# Reshaping a nanobody against a DUF4428 domain-containing protein

The starting design is a nanobody that rests against its target, a DUF4428 domain-containing protein, using all three CDR loops and part of its framework.

Target sequence: MRKVYCDYCGRQAEYVDSKVIYGKSYGMMYLCRNCMAYVGVHKGTDKPLGRLANAELRCWKKRAHAVFDPLWQRGRFRGHRNAAYGWLAQKMGLPVEQTHIGMFDVAQCRKAIHIIENETRGGSSHG

Starting nanobody: EVQLQESGGGLVQAGGSLRLSCAASGRTFSIPAMGWFRQAPGKEREFVAEIFARLDFTYYADSVKGRFTISRDNAKNTVYLQMNSLKPEDTAVYYCAADLDPFNDKYYWGQGTQVTVSS

The predicted pose of the binder on its target:
Amino acid sequence: MRKVYCDYCGRQAEYVDSKVIYGKSYGMMYLCRNCMAYVGVHKGTDKPLGRLANAELRCWKKRAHAVFDPLWQRGRFRGHRNAAYGWLAQKMGLPVEQTHIGMFDVAQCRKAIHIIENETRGGSSHG
Amino acid sequence: EVQLQESGGGLVQAGGSLRLSCAASGRTFSIPAMGWFRQAPGKEREFVAEIFARLDFTYYADSVKGRFTISRDNAKNTVYLQMNSLKPEDTAVYYCAADLDPFNDKYYWGQGTQVTVSS
Repeated sequence: MRKVYCDYCGRQAEYVDSKVIYGKSYGMMYLCRNCMAYVGVHKGTDKPLGRLANAELRCWKKRAHAVFDPLWQRGRFRGHRNAAYGWLAQKMGLPVEQTHIGMFDVAQCRKAIHIIENETRGGSSHG
Repeated sequence: EVQLQESGGGLVQAGGSLRLSCAASGRTFSIPAMGWFRQAPGKEREFVAEIFARLDFTYYADSVKGRFTISRDNAKNTVYLQMNSLKPEDTAVYYCAADLDPFNDKYYWGQGTQVTVSS
């Protein structure tokens, strides 16, 4: 049986149906009830998609997706999601196999957003 | 598709209380998770509290535990934040958030309501 641990408190995460918190199933997940941190799994497996995410990290991941996904949905990498991630890996100095927003911590999400906004909009002047 | 409207902010003295409300409108029969974030001037938006469709599942930032209570009226698609024992450091714009599709890449956000706690 796969053992997955919460990065926030170190306790072993529960492998449960997401309906236990949502009332409706969106698939299986690893859940830490102490931190309310969780992550889904790869289709047909018990392999976590990335690190467990608490509310703060979930918000940052959604922010990162909001700037990144348009790049391969309709932008310069249209239709080529893997190429977009390859580009992001290069800009972040990360191995390609470690470069998925689902694997990011907060610092990595912030860095990715900064890189993407600077490359697509001539830079952010936000203080 | 979903709009969030916050209300209940204002000016309050330290030690006082405020109750924030956030009504969700649009096509919302069940919202999997709702919560509150806040942003003080010059700081990043930070998590405050969340509540799930299963109402016995709540979670709070350490800085507000024991002082703030999140609750939810599913019939009205409304989430509340009862803020007690307010401190000047609670001064911020408070944003309601809704997660309509877990593991989706998008939150829905309200426009924010200002809370100012004077000492």

All structures and effects here are computed rather than measured, and real binding may differ. Residues are numbered sequentially along each chain, not by an antibody scheme.

In CDR2, the binder's Phe52 lies against target Ile21, Tyr22, Met36 and Tyr38. Binder Pro32 in CDR1 and Pro102 and Phe103 in CDR3 gather around target Tyr26, while framework aromatics cover target Ala55 and Cys59. Binder Glu44, Glu50 and Asp99 form salt bridges with target Arg110, Arg58 and Lys62, respectively. Each step changes the running best, initially this design.

## Step 1: Y59Q+P102K

Q: What happens with glutamine at CDR2 position 59 and lysine at CDR3 position 102?

A: The variant scores below the start. Binder Tyr59 lies against target Cys35 and Met36, whereas glutamine only grazes target Ala55. Lysine keeps the proline's contact with target Tyr26 but not Tyr22. Flexible polar chains may cover these largely nonpolar surfaces less well.

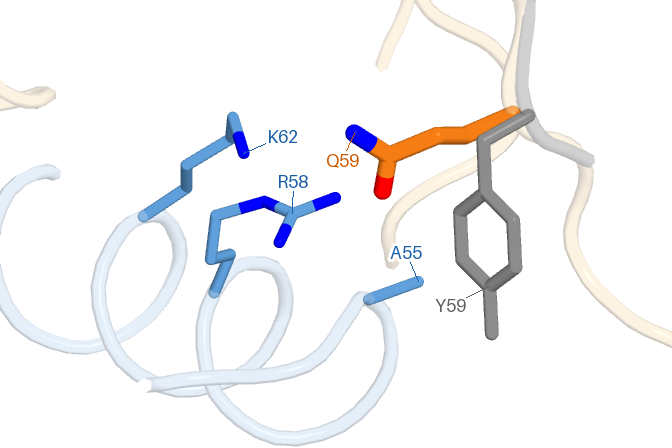
Y59Q, with the old binder laid onto the new pose, shows the old side chain in gray, the new in orange, and target Ala55, Arg58 and Lys62 in blue. In every panel, a dashed line is a polar contact in that particular model; only those that persist from model to model count as bonds in the text.

## Step 2: R54W+P102K

Q: What if that lysine comes with tryptophan at CDR2 position 54?

A: This pair is expected to reduce affinity sharply. Binder Arg54 hydrogen-bonds to the backbone of target Val20 and Ile21, and binder Pro102 touches target Tyr22 and Tyr26. The variant cannot be placed reliably, so its contacts offer no explanation.

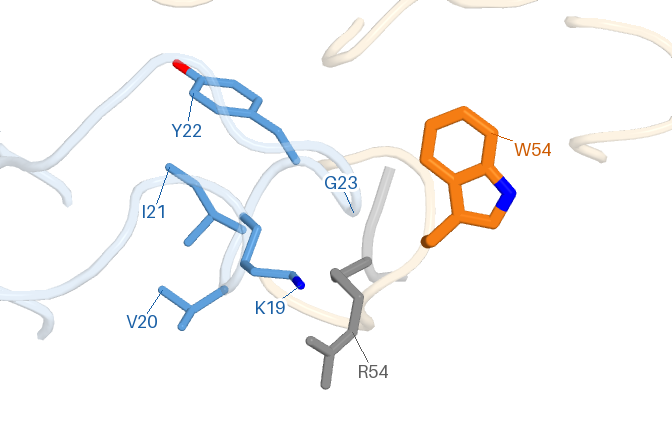
R54W, laid onto the earlier pose, near target Val20, Ile21 and Gly23.

## Step 3: R54E+Y107D

Q: How do acids at binder positions 54 and 107 fare?

A: They score below the start. Glu54 touches target Ile21 and Gly23 without the arginine's hydrogen bonds. In CDR3, Asp107 stays beside target Lys62 but forms no salt bridge and gives up target Cys59, perhaps because it lacks the tyrosine's broad ring.

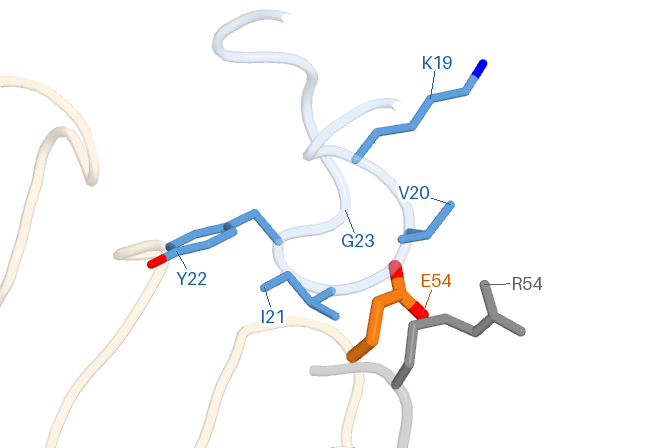
R54E beside target Val20, Ile21 and Gly23.

## Step 4: L55T+N104S

Q: What do threonine in CDR2 and serine in CDR3 do?

A: They are expected to enhance affinity, and both enter the running best. Binder position 55 has no lasting target contact before or after, and Ser104 keeps the asparagine's backbone hydrogen bond to target Lys62. The contacts do not explain the gain.

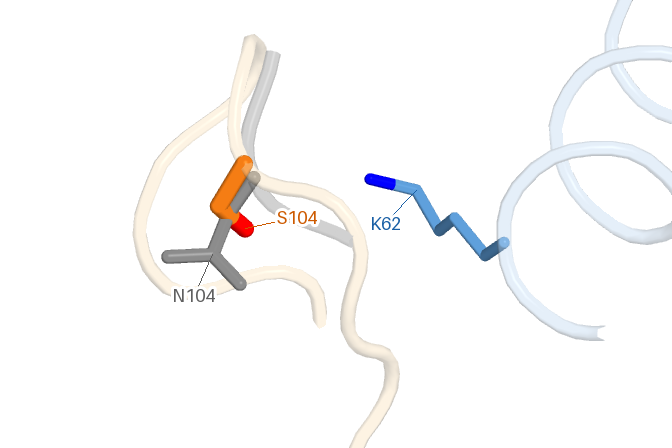
N104S beside target Lys62.

## Step 5: F57R+S104P

Q: What follows from arginine at CDR2 position 57 and proline at 104?

A: The design scores far below the running best, with no dependable placement. In the running best, binder Phe57 rests on target Ile21 and Met36. A charge may suit that greasy patch poorly, and proline may restrict the backbone that bonds to target Lys62.

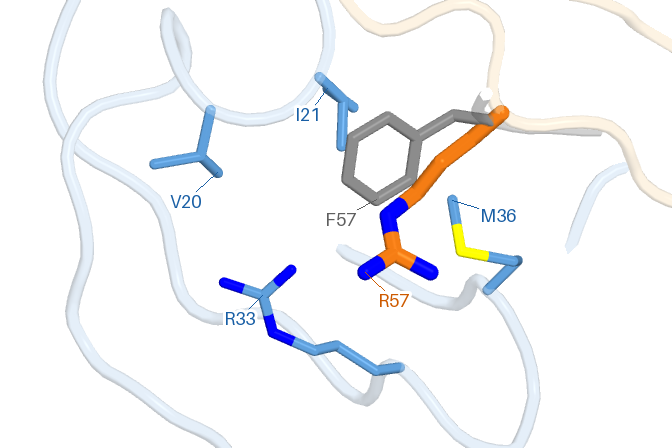
F57R, laid onto the earlier pose, near target Ile21, Arg33 and Met36.

## Step 6: F57S+S104N

Q: Suppose binder position 57 becomes serine and 104 returns to asparagine?

A: Predicted affinity falls steeply. Ser57 leaves target Ile21 and only brushes Met36, Asn104 makes no lasting contact, and binder Arg54 loses its bond to target Val20. Since the start accommodates Asn104, the missing ring is the likelier cause, though it is not tested alone.

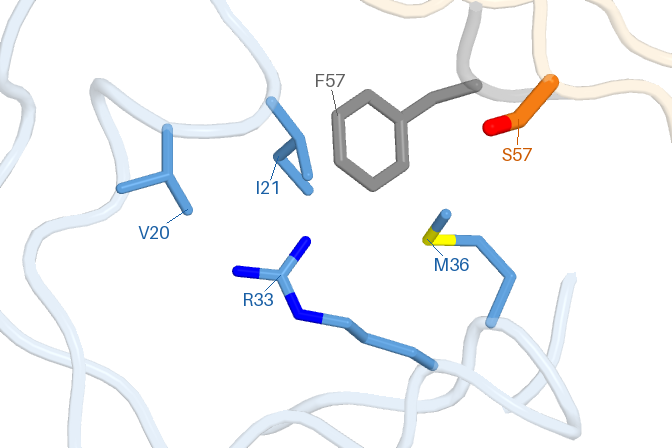
F57S near target Ile21, Arg33 and Met36.

## Step 7: F57Y+F103V

Q: How about turning two binder phenylalanines into tyrosine and valine?

A: The result scores far below the running best, and its pose is uncertain. Binder Phe103 spans target Ser18, Tyr26, Met29, Tyr38 and Gly40, a surface valine probably cannot cover. The hydroxyl added near target Ile21 and Met36 may also matter.

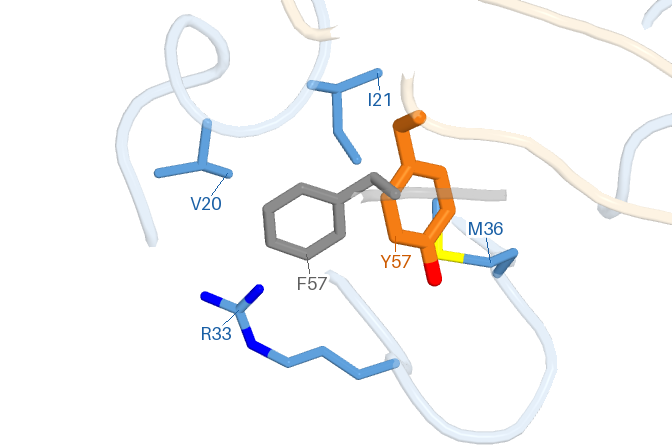
F57Y with target Val20, Ile21, Arg33 and Met36.

## Step 8: F57W+S104W

Q: What does tryptophan do at both binder positions 57 and 104?

A: The pair is expected to reduce affinity. Trp57 keeps target Ile21 and Met36 and adds Arg33, but Trp104 loses the bond to target Lys62. Binder Arg54 also loses its hydrogen bonds, suggesting that the added bulk displaces neighbours.

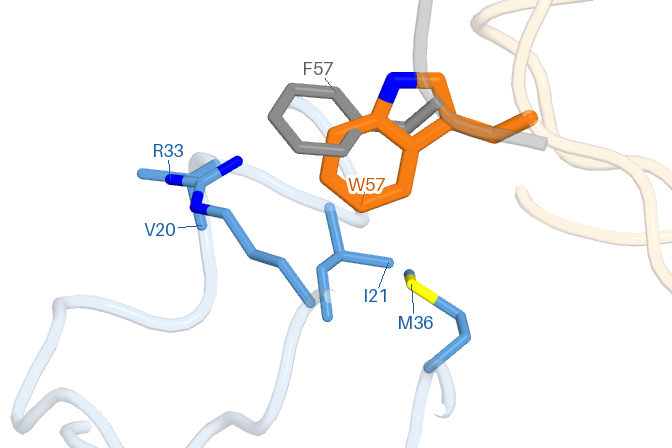
F57W beside target Ile21, Arg33 and Met36.

## Step 9: R54L+P102Q

Q: Where do leucine at binder position 54 and glutamine at 102 lead?

A: They score below the running best. Leu54 touches only target Gly23, without hydrogen bonds. Gln102 gains a backbone hydrogen bond to target Tyr22 but leaves Tyr26, and binder Phe103 loses target Tyr38 and Gly40. Proline may help hold that neighbouring ring in place.

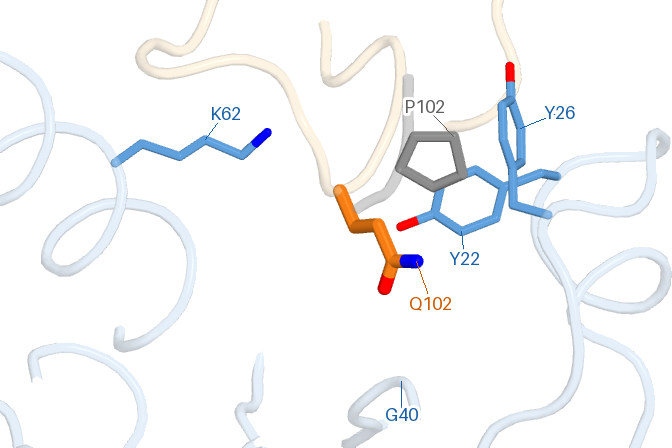
P102Q among target Tyr22, Tyr26, Gly40 and Lys62.

## Step 10: A53E+S104H

Q: What comes of glutamate at CDR2 position 53 with histidine at 104?

A: Expected affinity drops. Glu53 touches target Tyr22 as alanine does, while His104 loses the bond to target Lys62. The backbone bond between binder Arg54 and target Ile21 also goes, so the larger residues may disturb both loops.

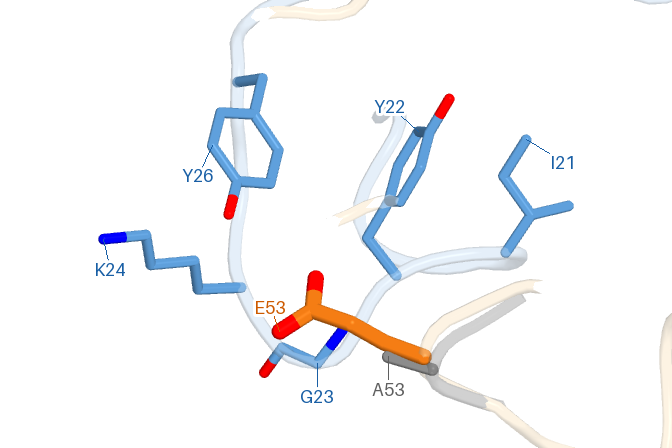
A53E near target Tyr22, Lys24 and Tyr26.

## Step 11: F52W+D105S

Q: What if a CDR2 ring grows to tryptophan and a CDR3 aspartate becomes serine?

A: This design scores above the running best and replaces it. Trp52 meets the same target residues as phenylalanine, Ile21, Tyr22, Met36 and Tyr38, and may cover them more fully. Ser105 gives up target His65 and only skims Lys62, but removes a negative charge near target Asp69, plausibly easing repulsion. Binder Asp99 gains a hydrogen bond to target Tyr22, while binder Arg54 loses its bond to target Val20.

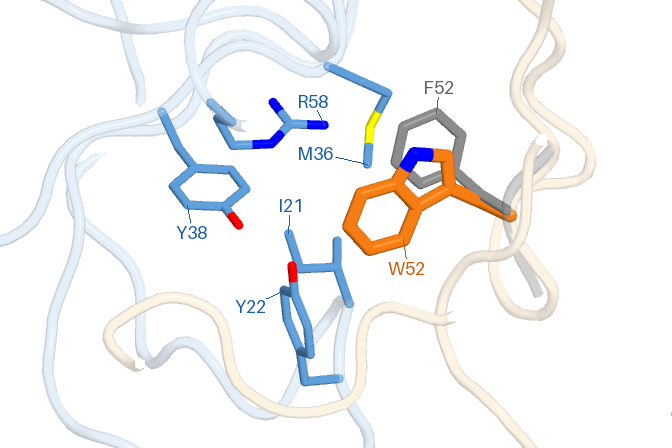
F52W, with the old binder laid onto the new pose, among target Ile21, Tyr22, Met36 and Tyr38.

## Step 12: Y59L+K106G

Q: How does the binder respond to leucine at 59 and glycine at CDR3 position 106?

A: The changes are expected to enhance affinity, and both carry forward. By now binder Tyr59 only grazes target Asn54, against which leucine settles more fully. Lys106 has no lasting contact, and glycine lightly meets target Lys62. Removing a positive charge near that lysine may help.

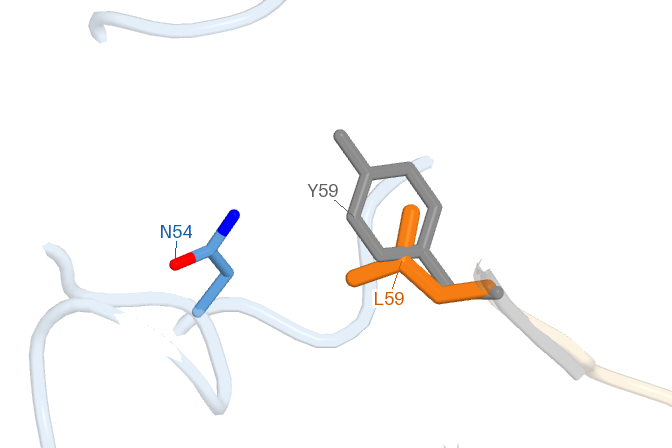
Y59L beside target Asn54.

## Step 13: R54Y+D101S

Q: What about tyrosine at binder position 54 and serine at CDR3 position 101?

A: The variant scores below the running best. Tyr54 keeps target Ile21 and Gly23 and adds Tyr22, while Ser101 keeps target Tyr26 and adds a backbone hydrogen bond to Lys62. Losses elsewhere may outweigh these gains: binder Leu59 leaves target Asn54, and binder Leu100 loses its backbone bond to target Tyr26.

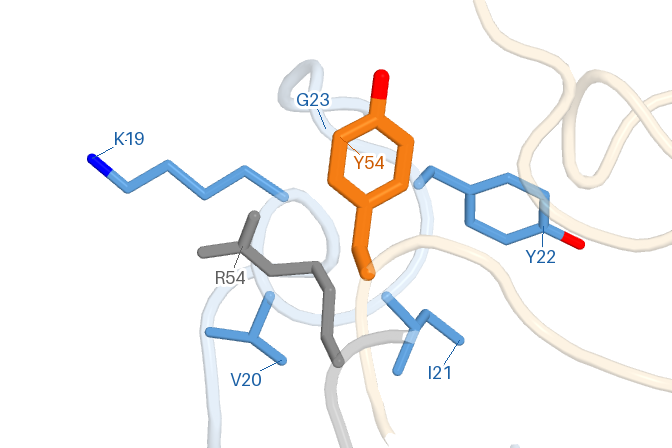
R54Y beside target Ile21, Tyr22 and Gly23.

## Step 14: D99E+F103Y

Q: What happens when CDR3 gets a longer acid and an extra hydroxyl?

A: Predicted affinity declines. Glu99 trades the aspartate's hydrogen bond to target Tyr22 for salt bridges with target Arg58 and Lys62. Tyr103 keeps target Tyr26 but loses Met29 and Gly40. The new charge pairs apparently do not repay the lost fit.

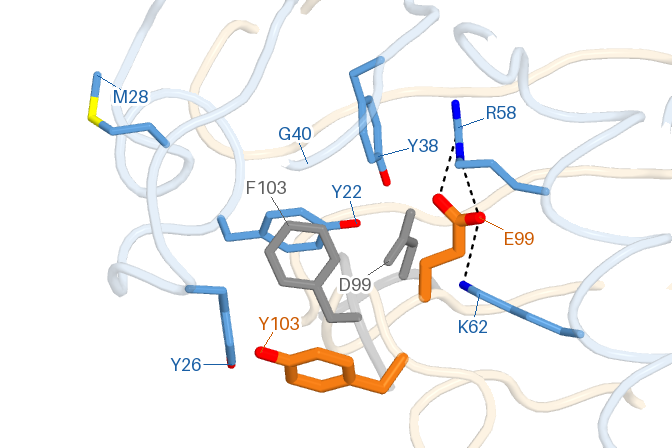
F103Y and D99E with target Tyr22, Tyr26, Gly40, Arg58 and Lys62.

## Step 15: D99A+D101W

Q: How do alanine and tryptophan fare in place of two CDR3 aspartates?

A: They score far below the running best, and no reliable complex emerges. Alanine cannot make a side-chain hydrogen bond to target Tyr22, and tryptophan may crowd target Tyr26. Losing both acids near a basic helix could also contribute.

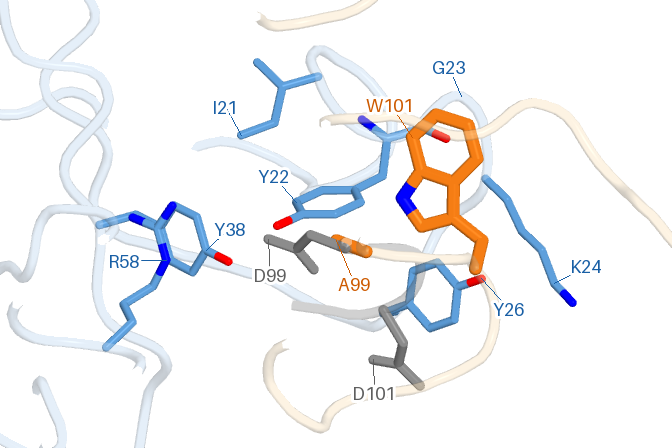
D101W and D99A, laid onto the earlier pose, near target Tyr22, Tyr26 and Arg58.

## Step 16: W52F+D99E

Q: Suppose binder position 52 returns to phenylalanine, with glutamate at 99?

A: This is expected to reduce affinity greatly. The binder shifts, and Phe52 holds target Ile21 and Tyr22 but loses Met36 and Tyr38. Glu99 keeps the bond to target Tyr22 and adds a salt bridge to Lys62. The smaller ring and longer acid may together unseat CDR2.

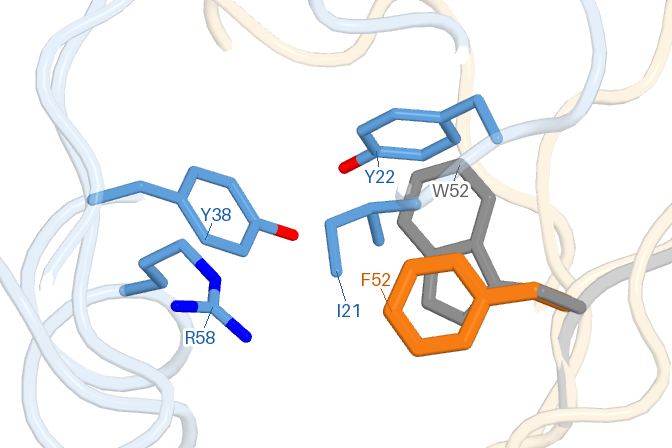
W52F, with the old binder laid onto the new pose, near target Ile21, Tyr22 and Tyr38.

## Step 17: P32I+D99E

Q: What if that glutamate is paired with isoleucine in CDR1?

A: The design scores far below the running best, without a trustworthy pose. Binder Pro32 and Asp99 both contact target Tyr22, so changing them together may spoil the fit around that ring.

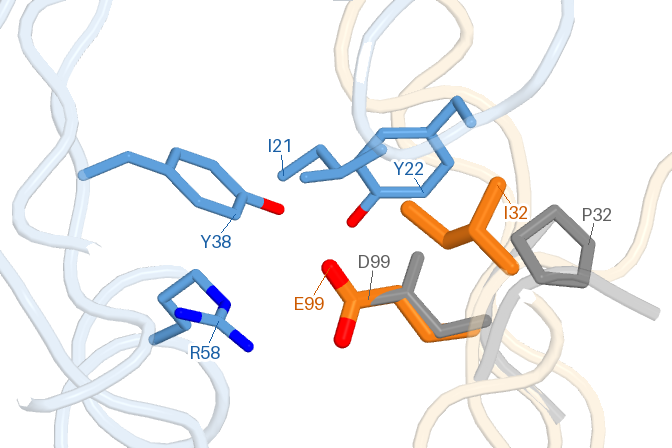
D99E and P32I, laid onto the earlier pose, near target Tyr22, Tyr38 and Arg58.

## The resulting design: F52W+L55T+Y59L+N104S+D105S+K106G

The overall best combines steps 4, 11 and 12. It scores far above the start, and its interface is predicted with confidence.

Final nanobody: EVQLQESGGGLVQAGGSLRLSCAASGRTFSIPAMGWFRQAPGKEREFVAEIWARTDFTLYADSVKGRFTISRDNAKNTVYLQMNSLKPEDTAVYYCAADLDPFSSGYYWGQGTQVTVSS

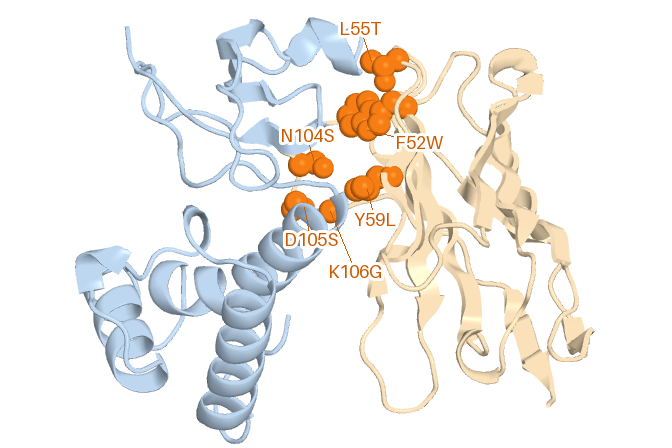
The whole final complex, with the target pale blue, the binder pale orange and side chains that differ from the start as orange spheres.

## What this target wants

Because the changes come in pairs, preferences at single positions are inferences. The predictions favor rings over the target's nonpolar patch: binder Trp52 on target Ile21, Tyr22, Met36 and Tyr38, binder Phe57 on target Cys35 and Met36, and binder Pro32, Pro102 and Phe103 around target Tyr22 and Tyr26. Binder Phe37, Phe47, Tyr107 and Trp109 cover the helix bearing target Ala55 and Cys59, and binder Leu59 meets target Asn54 beside it.

Among polar contacts, the favored design keeps binder Glu44 and Glu50, never varied, paired with target Arg110 and Arg58. The predictions prefer a short aspartate at binder position 99, bonded to target Tyr22, and small uncharged residues at 104 to 106, with Ser104 keeping the backbone bond to target Lys62.

They disfavor the tested pairs that replace binder Arg54, Phe57, Asp99, Pro102 or Phe103, or put bulk or proline at 104. An acid near target Asp69 is probably also best avoided. Extra salt bridges bring no predicted benefit here when existing packing is lost along with them.